Binder variants against a PWI domain-containing protein

The target is a PWI domain-containing protein from Enterobacteriaceae.

Target sequence: MKQTSAEEFIEIWNRQKKKEGDAIQQAAPSMIPNILGKAVVTLISQNQQLTTESLINYLEDQLQRTQGNLLESWNQTALQFLKDSASPK

Starting binder sequence: KSPAEDTLLALRFSAAKGVIAIENGDSEATIQGYIRRIAFLIDILEANNAPKDIRDLGKRIHRVVAKKAQ

Structure prediction before any mutation:
């Protein structure tokens, strides 16, 4: 049985990264209140109008700022929730 | 996470849902339900002596959403 310490390290590292990614993605729906709540507080603190449009714009900006970041999936999930909720079709 | 932070989280989420409900043209009962939930959560913050900045933020959020519903 061939043992390669580099191959074993890569396998363990990939498994840990997958576990982290899965956990982050699984938590995304439960983080919607945190993400939207921060959006609400931020807009109010900036004396911005609190509207569906301003919430969407804030989250679109946050999504762009978190590209490649572990928070990207949480911002995307919250943005989609907001867009789905605001589309009465 | 402290009880006050949990309560403020629920309050902020209710505010987001209230804004969406107002702009969707949901029923007055639904809209007022969110506003009353915010007021209830403020009462919890006050009864538990939550930090003043948290209580003031909750009251400001309530005022903004209630005015929007008018």

All structures and binding effects described here are computed predictions, not measurements.

1. What happens with Arg60Met and Val64Leu in the binder's third helix? Arg60 rests on target Ile44 and hydrogen-bonds to its backbone and to target Asn47, while Val64 touches target Leu50. Predicted affinity decreases sharply, and the starting design remains the current lead. The model finds no reliable bound arrangement. Lost hydrogen bonds or the bulkier leucine could be responsible.

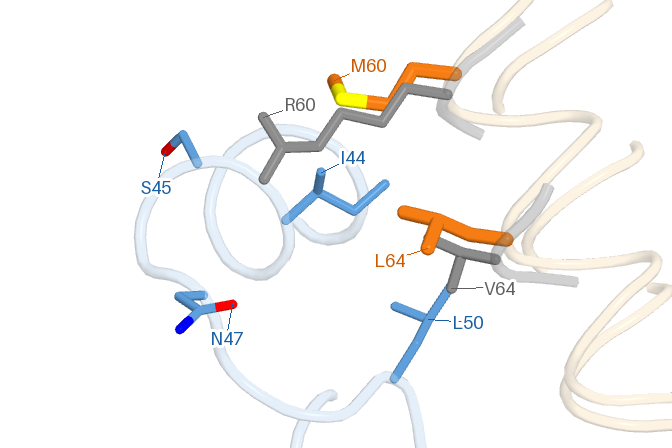
Arg60Met and Val64Leu near target Ile44, Asn47 and Leu50, with old side chains gray, new ones orange and target residues blue. Here and below, any dashes link polar atoms that lie close in one sampled model; the text goes by what most predictions agree on, which may be fewer bonds.

2. How does a variant with Phe13Tyr, Val19Ala and Val64Lys fare? Phe13 contacts target Pro33, Leu36 and Phe81; both valines touch target Leu50, and Val19 also meets target Thr51. It scores far below the current lead and cannot be placed with confidence. Each replacement makes a nonpolar contact residue smaller or more polar, so any could contribute.

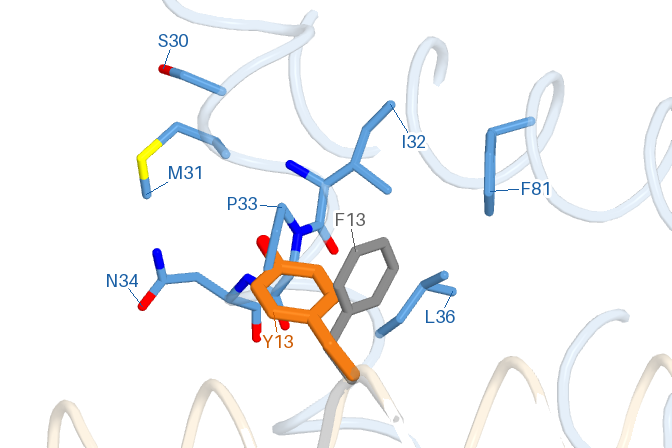
Phe13Tyr, overlaid on the earlier design's pose, near target Pro33, Leu36 and Phe81.

3. What does Arg60Met do alone, replacing the arginine that engages target Ile44 and Asn47? The predicted effect is strongly negative, again with no dependable pose. This replacement is enough to produce a large loss without Val64Leu, probably because this design relies on side-chain hydrogen bonds that methionine cannot donate.

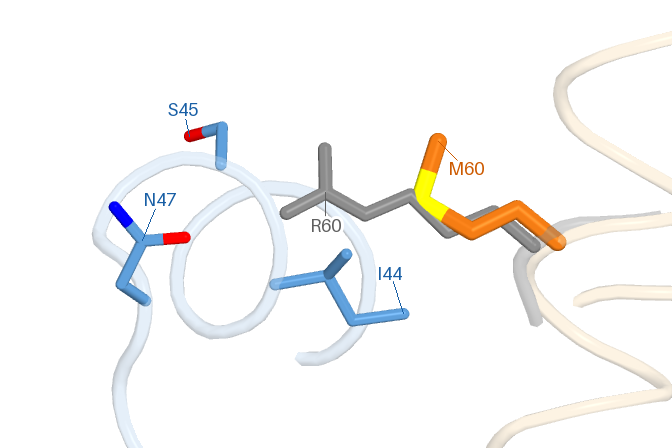
Arg60Met beside target Ile44, Ser45 and Asn47.

4. What follows from Leu9Arg, Arg12Asp and Val19Met in the binder's first helix? Leu9 touches target Pro33 and Asn34, Arg12 target Gly37 and Val41, and Val19 target Leu50 and Thr51. By the model, the variant is much less likely to bind, and its placement is uncertain. New charges may suit this largely nonpolar surface poorly, though the three effects cannot be separated.

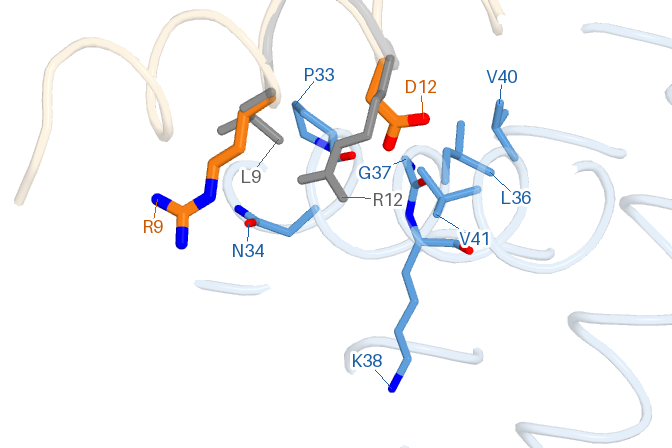
Leu9Arg and Arg12Asp, overlaid on the earlier design's pose, near target Pro33, Asn34, Gly37 and Val41.

5. Leu57, in the binder's third helix, lies against target Val41. What is the effect of Leu57Met? Predicted affinity increases, and this variant becomes the current lead. Met57 contacts target Ile44 instead, and binder Ile61 gains contact with target Val40. The flexible, unbranched methionine may let the helix settle more closely on this hydrophobic patch.

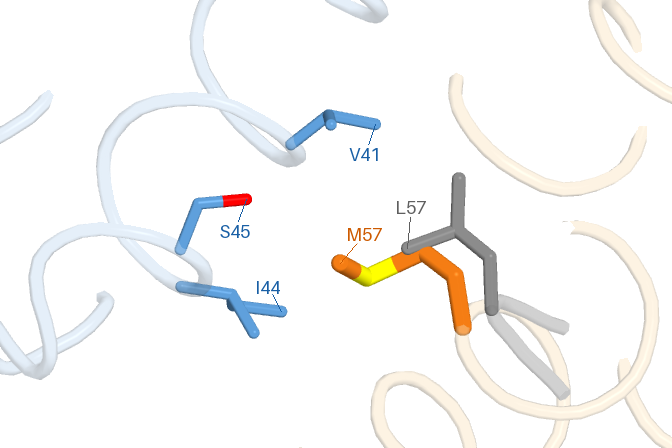
Leu57Met with target Val41, Ile44 and Ser45.

6. How do Leu9Val and Leu41Tyr act together? Leu9 meets target Pro33 and Asn34, while binder Leu41, in the second helix, has no consistent target contact. The pair is expected to enhance affinity, and both are carried forward. Val9 keeps the same partners and Tyr41 gains none, so the contacts explain neither the gain nor which replacement supplies it.

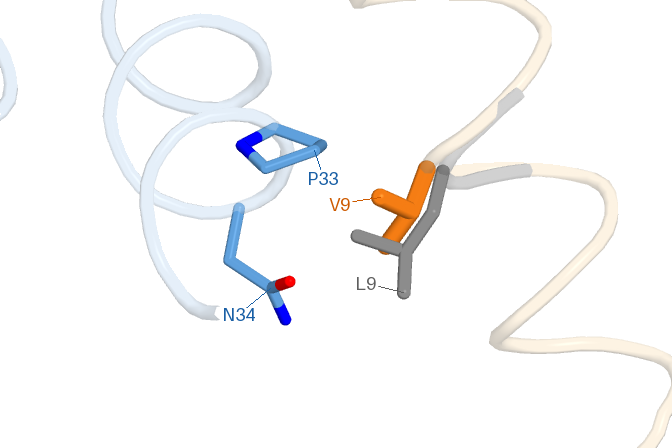
Leu9Val beside target Pro33 and Asn34.

7. Binder Ile61 now sits against target Val40 and Ile44. What does Ile61Val change? Predicted affinity decreases steeply. Val61 keeps Ile44 but no longer reaches Val40, and binder Met57 shifts from target Ile44 to Val41. Isoleucine's one extra carbon seems to fill space that supports the packing of both binder residues.

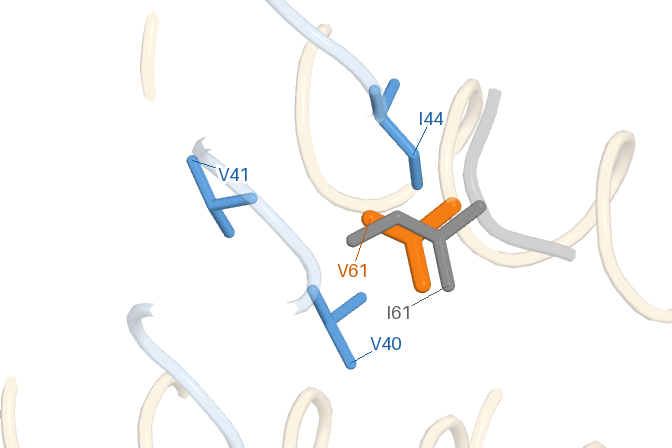
Ile61Val with target Val40, Val41 and Ile44.

8. What comes of combining Arg12His, Ile20Asn and Arg60Asp? Arg12 touches target Gly37 and Val41, Ile20 target Leu82 and Ser85, and Arg60 target Ile44 and Asn47. The variant scores far below the current lead, with no trustworthy pose. A polar asparagine facing Leu82 is one plausible cause, but three contact sites change at once.

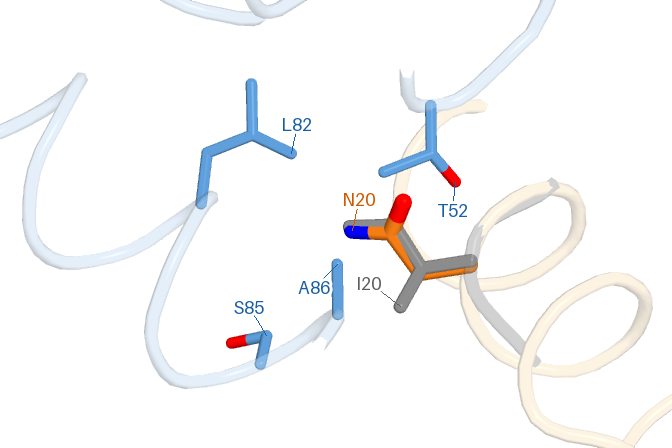
Ile20Asn, overlaid on the earlier design's pose, near target Leu82 and Ser85.

9. Of binder Lys1, Arg12 and Phe40, only Arg12 steadily contacts the target, at Gly37 and Val41. How do Lys1Ser, Arg12Gly and Phe40Ala fare together? The predicted effect is positive, and all three enter the current lead. Gly12 only grazes target Gly37 and Val40, but binder Leu8 now reaches target Val41, and Val9 trades target Pro33 for Gly37 and Lys38. Binder Phe13 loses target Phe81, and Lys68 loses its hydrogen bond to the target Leu50 backbone. Removing the long arginine may let the first helix sit closer, although no variant isolates that replacement.

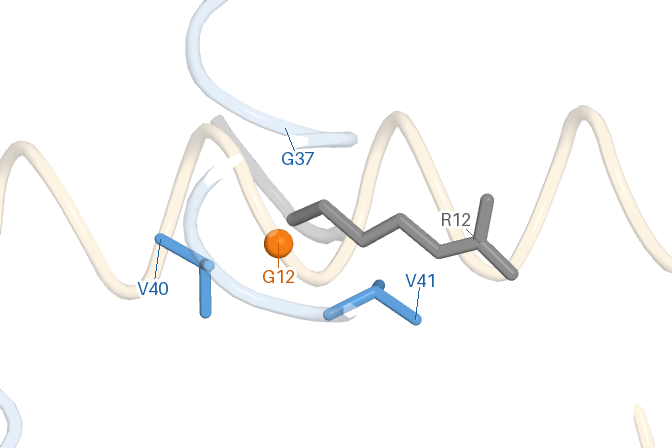
Arg12Gly opposite target Gly37, Val40 and Val41.

10. What about Ala16Val, Ala40Ser and Lys68Leu? Ala16 lightly brushes target Leu36, Val40 and Leu55, Lys68 skims target Leu50 and Thr51, and binder Ala40 has no steady target partner. Predicted affinity is about the same, and none is kept. Val16 presses on Leu36 and Leu55, and Leu68 just reaches Leu50. Binder Phe13 regains target Phe81, while Glu23 loses target Thr51, so gains and losses may cancel.

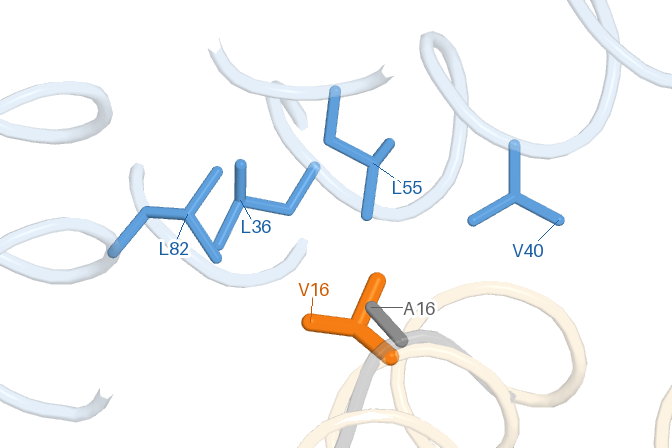
Ala16Val among target Leu36, Val40, Leu55 and Leu82.

11. Binder Leu8 rests on target Val41. What does Leu8Trp do? It is expected to reduce affinity greatly. Trp8 still touches Val41, so the contacts do not account for the loss. The large, rigid ring may be hard to accommodate here.

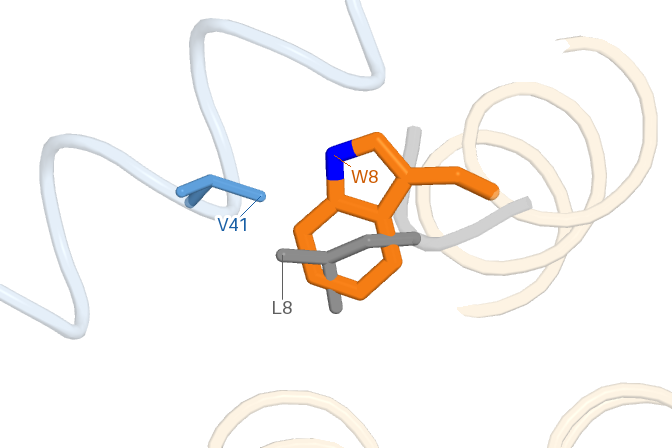
Leu8Trp beside target Val41.

12. How does Leu8Val fare at that same contact with target Val41? It scores roughly level with the current lead, which keeps Leu8. Val8 makes only faint contact, while binder Met57 picks up Val41 and perhaps compensates. Position 8 appears to tolerate a smaller side chain better than a much larger one.

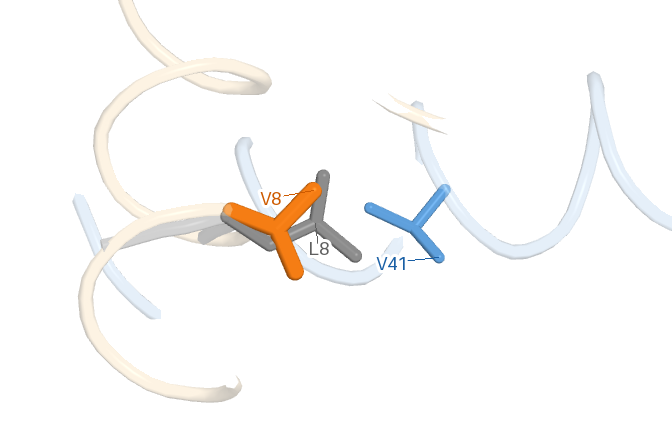
Leu8Val beside target Val41.

13. What results from Val9Thr, Gly12Ile and Asn24Met? Val9 contacts target Asn34, Gly37 and Lys38, Gly12 grazes target Gly37 and Val40, and Asn24 hydrogen-bonds to the target Ser85 backbone. The model rates the variant far less likely to bind and cannot place it reliably. Isoleucine may crowd the target helix, though added polarity at position 9 or a lost hydrogen bond at 24 could also matter.

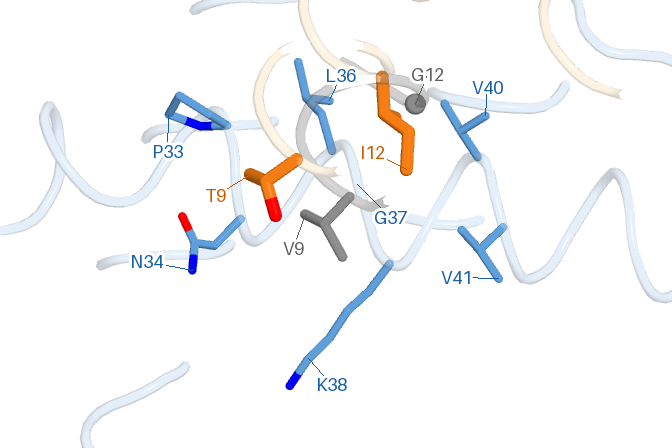
Val9Thr and Gly12Ile near target Asn34, Gly37, Lys38 and Val40.

14. Binder Phe13 lies against target Pro33 and Leu36. What happens with Phe13Ile? Predicted affinity decreases markedly. Ile13 retains only Pro33, and binder Glu23 loses its packing against target Thr52. The shorter, branched side chain probably cannot span the surface that the flat ring covers.

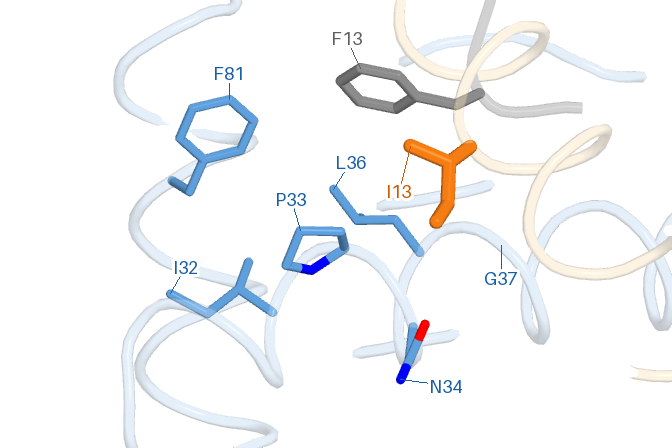
Phe13Ile with target Pro33, Leu36 and Phe81.

15. In the current lead, Arg60 still touches target Ile44 and hydrogen-bonds to its backbone and to target Asn47. What does Arg60Met do here? The predicted effect is about neutral, and Arg60 stays. Met60 keeps the Ile44 contact without either hydrogen bond. Since the same replacement is very costly in variant 3, the replacements adopted in between may have made the interface less dependent on those bonds.

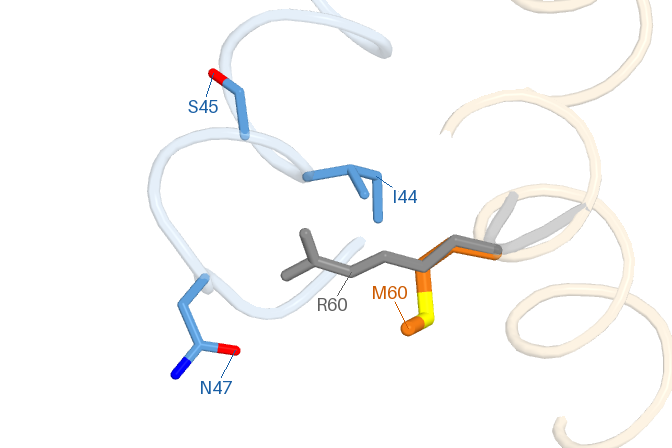
Arg60Met near target Ile44, Ser45 and Asn47.

16. Ala29, in the binder's second helix, makes no consistent target contact. What is the effect of Ala29Asp? Predicted affinity is essentially unchanged, and the replacement is not adopted. Asp29 also stays clear of the target, which probably explains why its charge matters little.

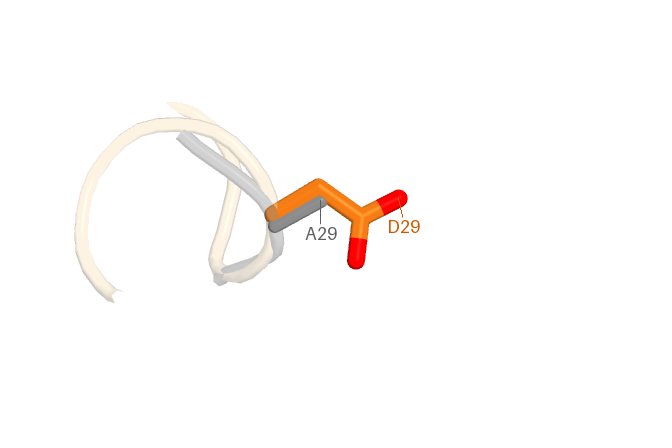
Ala29Asp, with no target residue close enough to be drawn.

The best design overall is variant 9, which scores far above the start in predicted binding. It carries Lys1Ser, Leu9Val, Arg12Gly, Phe40Ala, Leu41Tyr and Leu57Met.

Final binder sequence: SSPAEDTLVALGFSAAKGVIAIENGDSEATIQGYIRRIAAYIDILEANNAPKDIRDMGKRIHRVVAKKAQ

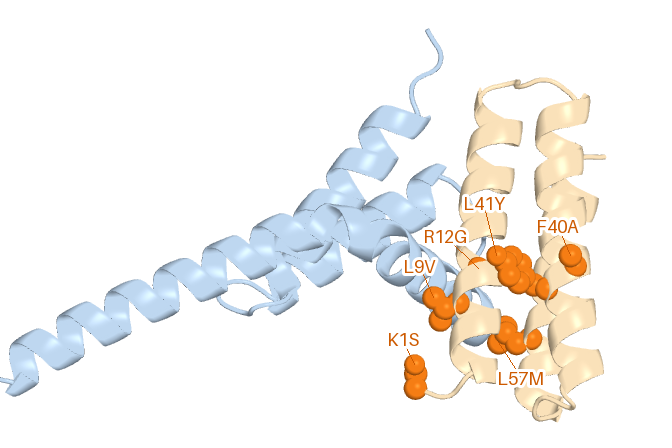
The final complex, with the target pale blue, the binder pale orange and side chains that differ from the start as orange spheres.

The predictions favor a binder whose first and third helices present closely fitted nonpolar side chains. On the first, that means a moderate aliphatic residue at 8 near target Val41, valine at 9 against target Asn34, Gly37 and Lys38, and phenylalanine at 13 over target Pro33 and Leu36. Val19 and Ile20 extend this face to target Leu50 and Leu82, and glycine appears to suit position 12, though positions 9, 12, 19 and 20 are only tested in combinations. On the third helix, Met57, Ile61 and Val64 gather around target Ile44, with Ile61 also reaching target Val40.

Hydrogen bonds complete the modelled interface: binder Glu23 to target Thr52, Asn24 to the target Ser85 backbone, and Arg60 to target Ile44 and Asn47. Those from Arg60 seem to matter most when the surrounding fit is poorer. The predictions argue against tryptophan at 8, isoleucine at 13 and valine at 61 and, less certainly, against polar replacements at the nonpolar contacts.